How can a nanobody grip a surface where aromatic rings and cysteines lie interspersed with amides and lysines? Nonpolar side chains gain from close packing, while polar groups need partners to replace the water they shed. The target posing this problem was an RNA polymerase alpha subunit C-terminal domain-containing protein from Desulfitobacterium metallireducens.

Target sequence: MGLVEEDNEWEESCSMVIEGKATRFICDLCQKEYSTREAAEKCQEWCQRFVDSPNLTNLKLSPRVFNALYRAKIYTVSDLKKHSEEELLVIEGFGRKSVLEVREKLKQYEEVL

Starting nanobody: QVQLVESGGGVVQAGGSLRLSCAASGSVSVFIMMAWYRQAPGNVRRLVAAINVVRGTTNYEDSVRGRFTISRDNAENTVSLQMNSLKPEDTAIYYCNVLAVDLEEDDAFASWGQGTQVTVSS

A model of the two together, with the target as the first chain:
Amino acid sequence: MGLVEEDNEWEESCSMVIEGKATRFICDLCQKEYSTREAAEKCQEWCQRFVDSPNLTNLKLSPRVFNALYRAKIYTVSDLKKHSEEELLVIEGFGRKSVLEVREKLKQYEEVL
Amino acid sequence: QVQLVESGGGVVQAGGSLRLSCAASGSVSVFIMMAWYRQAPGNVRRLVAAINVVRGTTNYEDSVRGRFTISRDNAENTVSLQMNSLKPEDTAIYYCNVLAVDLEEDDAFASWGQGTQVTVSS
């Protein structure tokens, strides 16, 4: 242990190692830790969205259709159901074949539930 | 912006085993889902197995259930696929896929690996 002075080696008197506990904020859904409350809250909001509805992987869509939906910010089954088939046809890369795939995969998903 | 690197592919005799690994690097805040797809010659890419990280569930294609096991290493952002009792029908290019959130960009995205070849000879 040393002492701290303005411009001398005594600065060490006030610079001792003390055991501290850093405050951590945790998303209660995925258990990831953050140094700020704001980051943990954003994480929780995103995780809650995927808890509130299954993500699109559950539909077993082709990668092409899956990627087109994600580019359109349609991430969950709930998001997808909010769109009419006409609205889906406006999505870039979506034609009638893609809409038919979505319709069939949603039907199959719901039958297993 | 996440890069996915698959490893562990190769040539194996029918009845054998392989373990695929996929390591994620880059800017990812939260993983939502980690998965393996495969594409057999002349066919479309299809889901093989997935882990839903938030829900804590797994899902398998019927043809691999009981033979393949997907697992995740929480500490390394790595997903693996243990493939046992391999059949010639399992011959395909295997692709790693993740769904993730970038909290800074406030956006979700999907990322794909370049693929690793698995060949099962009879």

All structures and outcomes were computed from models of the interface, not measured experimentally. Numbering runs sequentially along each chain rather than by an antibody scheme. Every substitution was in the binder, and each mutant was compared with the parent, the best design up to that point.

The first mutant, A108S, altered a CDR3 alanine that rested against the target's Trp46 and Tyr75. Predicted affinity fell. Serine kept Trp46 but lost Tyr75, perhaps because a hydroxyl suited this aromatic niche poorly.

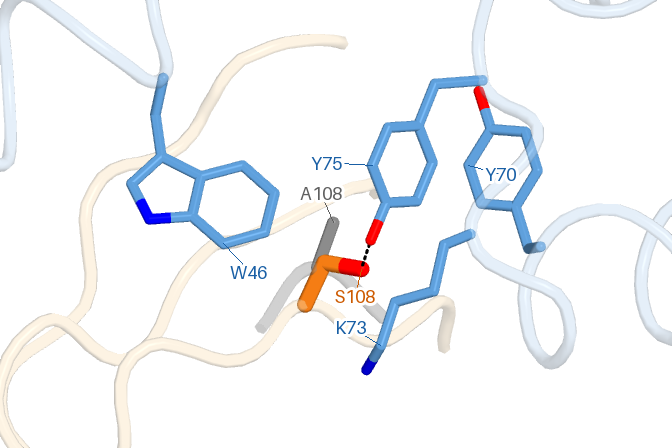
A108S near target Trp46 and Tyr75, with the old side chain gray, the new one orange and target residues blue. These views use one predicted model apiece and draw its polar contacts as dashes; the description keeps to bonds found in a majority of the models.

V101K and D106L changed two CDR3 residues that met the target's Trp46, the valine by packing and the aspartate by a hydrogen bond. Predicted affinity fell steeply, and no reliable binding mode emerged. Placing a charge against the ring or removing its polar partner could each have been responsible.

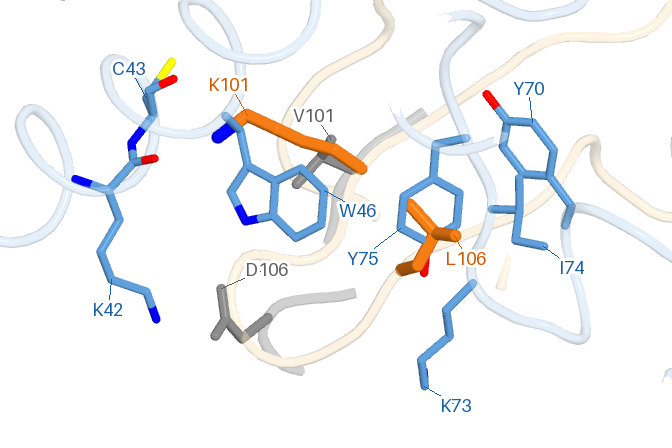
V101K and D106L, laid onto the parent's pose, near target Lys42, Cys43 and Trp46.

Next came N59D and L99Y. The binder's Asn59 had no stable contact, while Leu99 in CDR3 lay against the target's Asn55, Phe66 and Tyr70. This pair lowered predicted affinity. Asp59 remained unengaged, and Tyr99 kept both rings but traded Asn55 for Thr57. The tyrosine may have been too bulky, though the added charge could also have mattered.

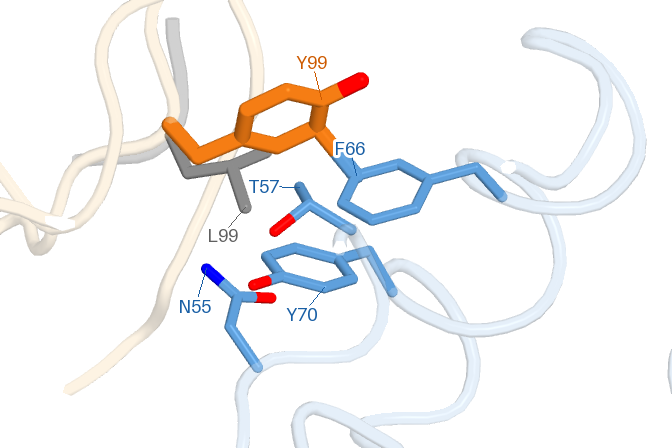
L99Y among target Asn55, Thr57, Phe66 and Tyr70.

L99W changed the same leucine, together with I32G, at a CDR1 isoleucine that covered the target's Phe50. The fall in predicted affinity was large, leaving the pose uncertain. Glycine offered no side chain for packing, and tryptophan may have crowded the leucine's place.

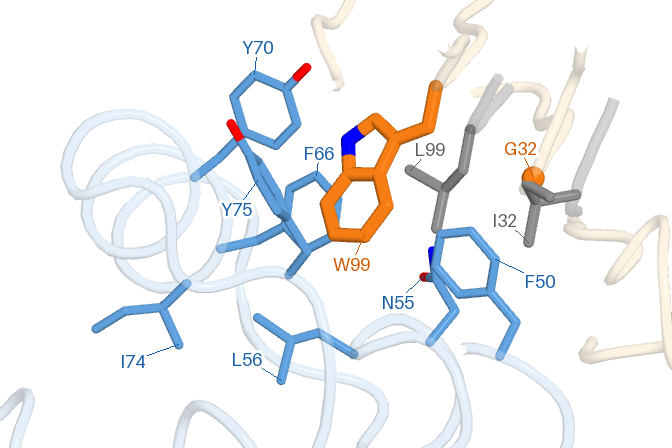
L99W and I32G near target Phe50, Phe66 and Tyr70.

M33N replaced a CDR1 methionine lying on the target's Thr57, and N59T replaced the unengaged CDR2 asparagine. Predicted affinity rose, and this mutant became the parent. Asn33 hydrogen-bonded to the target's Asn55 and Thr57, while Thr59 only grazed Asn58. An amide plausibly matched this polar loop and helix edge better than methionine, although neither substitution was tested alone.

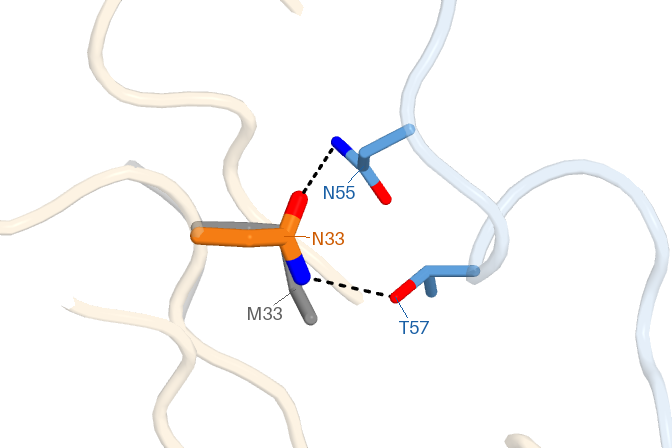
M33N beside target Asn55 and Thr57.

A108V returned to the alanine beside the target's Trp46 and Tyr75. The result was a fall in predicted affinity. Valine additionally reached the target's Phe50 and Tyr70, but the binder's Leu99 lost Asn55, and its Trp112 lost a hydrogen bond to Asn67. Taken with the serine result, this suggested a niche for something both small and nonpolar.

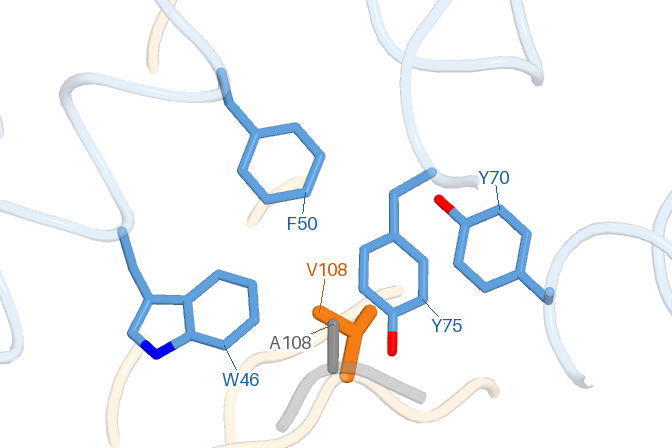
A108V among target Trp46, Phe50, Tyr70 and Tyr75.

V30A in CDR1 and V54I in CDR2 altered valines that touched the target's Cys43 and Cys47, respectively. Predicted affinity rose, and both were carried forward. Ala30 made only glancing contacts, and Ile54 stayed on Cys47. Elsewhere, the binder's Ser29 and Ala108 gained backbone hydrogen bonds to Tyr34 and Tyr75, and its Leu103 reached Ala39. Together, the substitutions may have let the loops settle more closely.

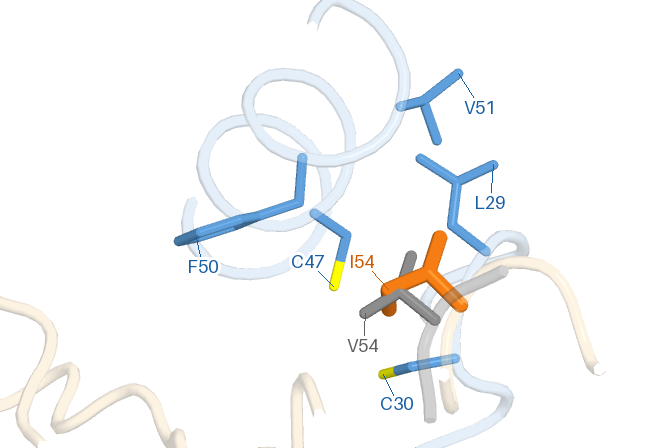
V54I near target Cys47, Phe50 and Val51.

I54V reversed the change at the target's Cys47, while L99D replaced the leucine against Asn55, Phe66 and Tyr70. Predicted affinity dropped sharply. Val54 still touched Cys47, and Asp99 hydrogen-bonded to Asn55 and Tyr70 but left Phe66. The binder's Asn33 also lost its bond to Asn55. The new bonds probably could not repay the cost of stripping water from a carboxylate, though the reversion may have contributed.

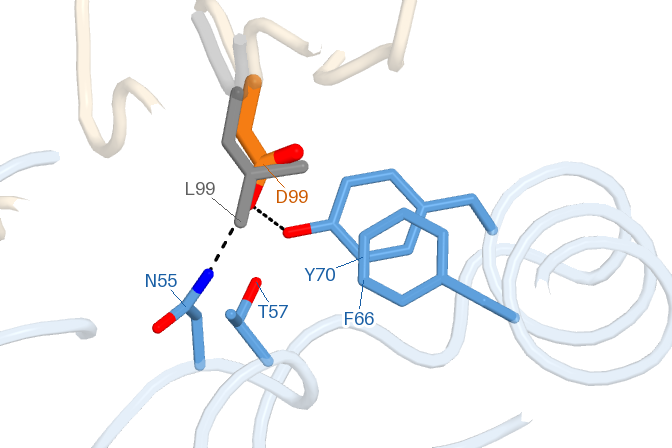
L99D among target Asn55, Thr57, Phe66 and Tyr70.

I32L and V101M exchanged nonpolar residues resting on the target's Phe50 and Trp46, respectively. A large fall in predicted affinity followed. Leu32 added contact with Trp46 and Met101 with Cys43, but hydrogen bonds from the binder's Ser29 to Tyr34 and Asn33 to Thr57 disappeared. Both original residues were beta-branched, and their compact shapes may have kept CDR1 in register.

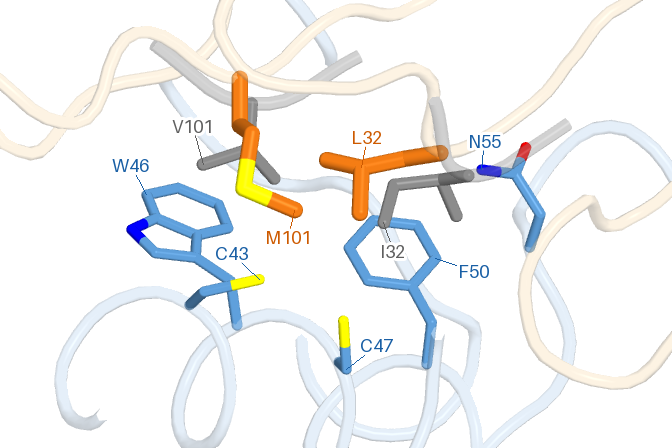
I32L and V101M near target Cys43, Trp46 and Phe50.

L103P was paired with D106E. In CDR3, Leu103 lay across the target's Tyr34, Ala39, Lys42 and Cys43 and made a backbone hydrogen bond to Lys42, while Asp106 bonded to Trp46. Predicted affinity declined. Proline, which has no backbone NH, kept only the packing against Lys42 and Cys43, and Glu106 touched Trp46 without bonding. The binder's Ser29 also lost its backbone bonds, so the disturbance apparently spread beyond CDR3.

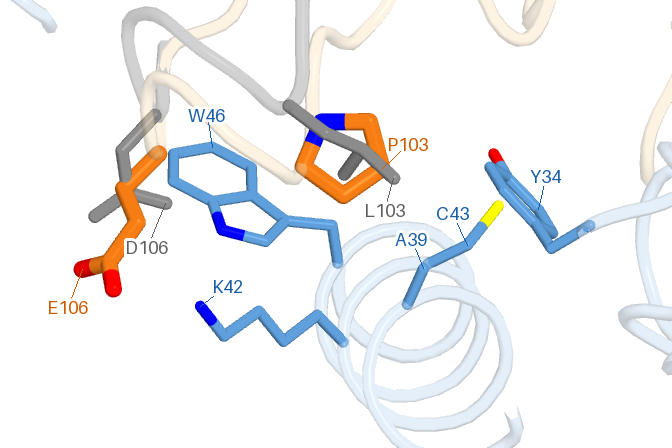
L103P and D106E near target Tyr34, Lys42, Cys43 and Trp46.

L103I changed that leucine again, alongside A110Y, at a CDR3 alanine touching the target's Phe66. Predicted affinity fell a long way. Ile103 preserved the packing but not the backbone bond to Lys42, and Tyr110 spread onto Asn67 and Tyr70. Either the altered branching or the larger ring might have displaced the loop, since the binder's Ala108 also lost its bond to Tyr75.

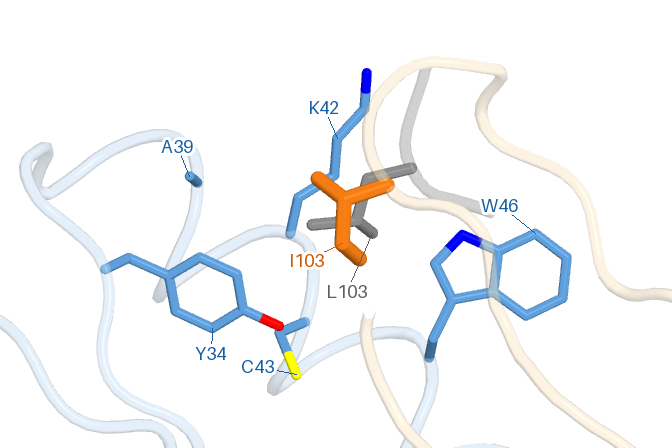
L103I among target Tyr34, Ala39, Lys42 and Cys43.

L99S and F109M replaced the leucine against the target's Asn55, Phe66 and Tyr70 and a phenylalanine that just brushed Tyr70. Predicted affinity plunged, and the complex could not be modelled with confidence. Serine was probably too small and polar to cover the rings, although Phe109 might also have supported the shape of CDR3.

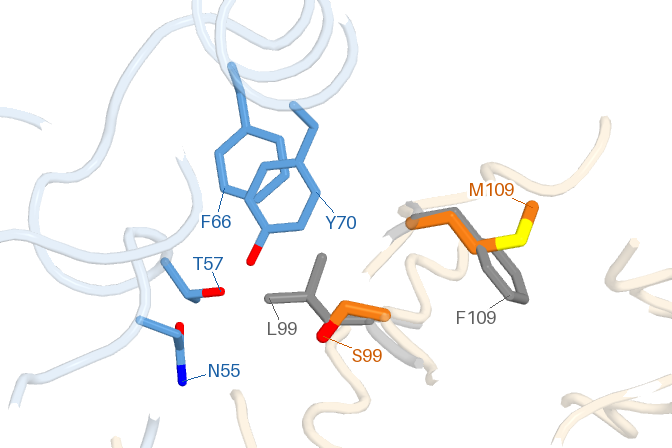
L99S and F109M, laid onto the parent's pose, near target Phe66 and Tyr70.

N52D altered a CDR2 asparagine at the very edge of the target's Asn55. Predicted affinity rose, making this mutant the parent. Aspartate's own contact was equally faint and did not explain the gain. However, the binder's Ile54 now reached Phe50 and Val51, and its Arg55 reached Pro54, hinting at a better-seated loop.

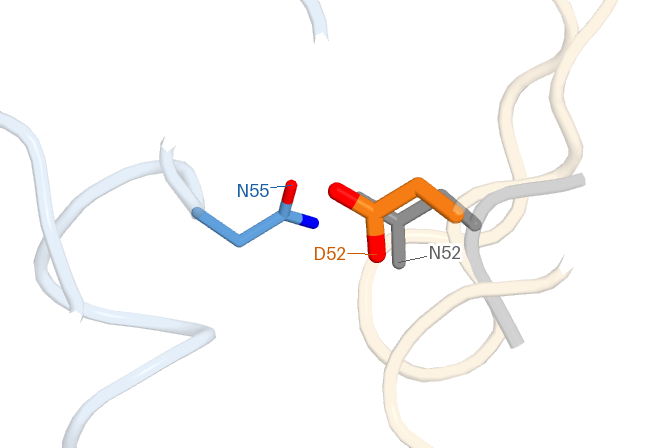
N52D beside target Asn55.

N33T and R55H came next. The binder's Asn33 bonded to the target's Asn55 and Thr57, while its Arg55 bonded to the Val51 backbone and leaned on Pro54. For this pair, predicted affinity fell markedly. Thr33 kept the Asn55 bond but merely packed against Thr57, and His55 touched Val51 without bonding. The shorter side chains probably lacked the reach to maintain the network.

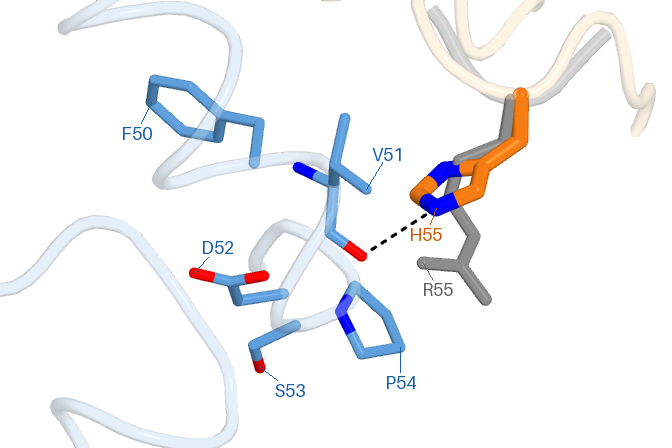
R55H near target Val51 and Pro54.

I32L was combined with D52E, changing the isoleucine on the target's Phe50 and the aspartate that skimmed Asn55. Predicted affinity suffered a large fall. Leu32 stayed on Phe50, and Glu52 formed hydrogen bonds to Asn55 and Asn58, but the binder's Ile54 left Phe50 and its Leu99 left Asn55. New bonds may have come at the expense of packing, although Leu32, present in an earlier large fall, was also suspect.

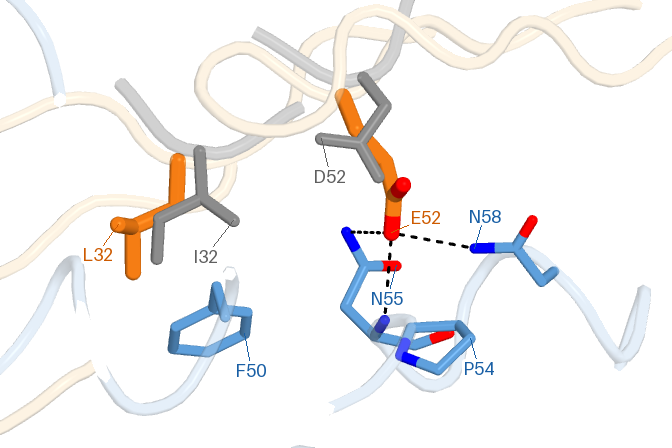
D52E and I32L near target Phe50, Asn55 and Asn58.

S29R replaced a CDR1 serine that made backbone hydrogen bonds with the target's Lys32 and Tyr34, and R55Q replaced the arginine at Val51 and Pro54. Predicted affinity went down. Arg29 scarcely met Lys32, while Gln55 bonded to the Phe50 backbone instead and lost Pro54. Repulsion from the lysine or glutamine's shorter reach could have been the cause.

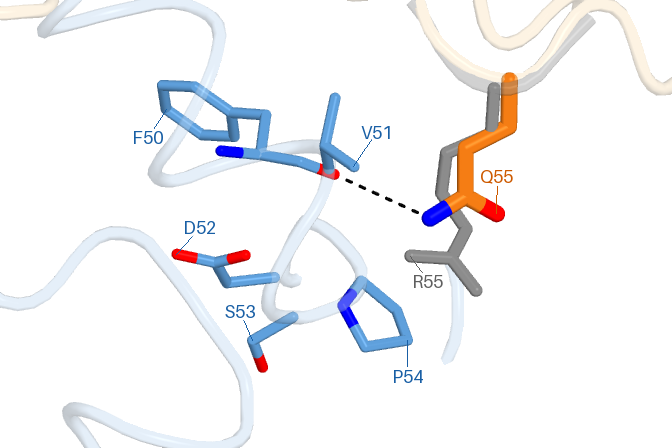
R55Q near target Phe50, Val51 and Pro54.

The best design overall was therefore the N52D mutant, which also carried V30A, M33N, V54I and N59T. Its interface was modelled with confidence, and its predicted affinity was far above that of the starting nanobody.

Final nanobody: QVQLVESGGGVVQAGGSLRLSCAASGSVSAFINMAWYRQAPGNVRRLVAAIDVIRGTTTYEDSVRGRFTISRDNAENTVSLQMNSLKPEDTAIYYCNVLAVDLEEDDAFASWGQGTQVTVSS

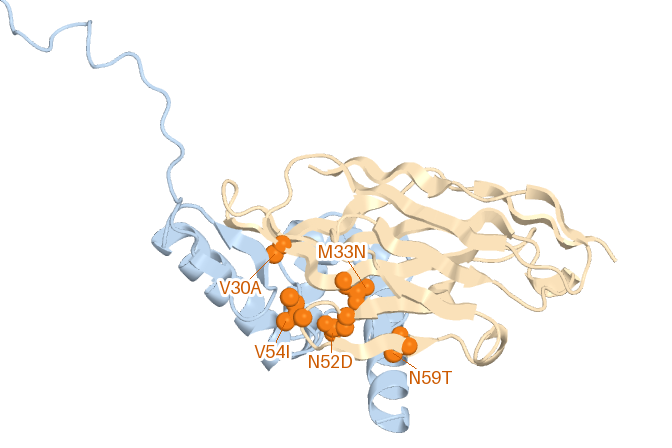
The final complex, with the target pale blue, the binder pale orange and side chains differing from the start as orange spheres.

For the target's aromatic surface, the predictions favored closely fitted aliphatic side chains: Leu99 on Phe66 and Tyr70, Ile32 on Phe50, Val101 on Trp46, and little Ala108 against Trp46 and Tyr75. The binder's Leu103 and Ile54 covered the helix around Cys43 and Cys47. At the polar margins, the favored design used Asn33 for the target's Asn55 and Thr57, Asp106 for Lys42 and Trp46, and the long Arg55 for the Val51 backbone, with a short Asp52 in CDR2. It also preserved backbone hydrogen bonds at binder positions 29, 103 and 108.

The predictions argued against extra bulk or polarity at binder positions 99 and 108, and against reshaping the side chains at 32, 101 and 103, although only position 108 among these was probed by single substitutions. Added contacts were no assurance of higher predicted affinity when established ones were lost elsewhere.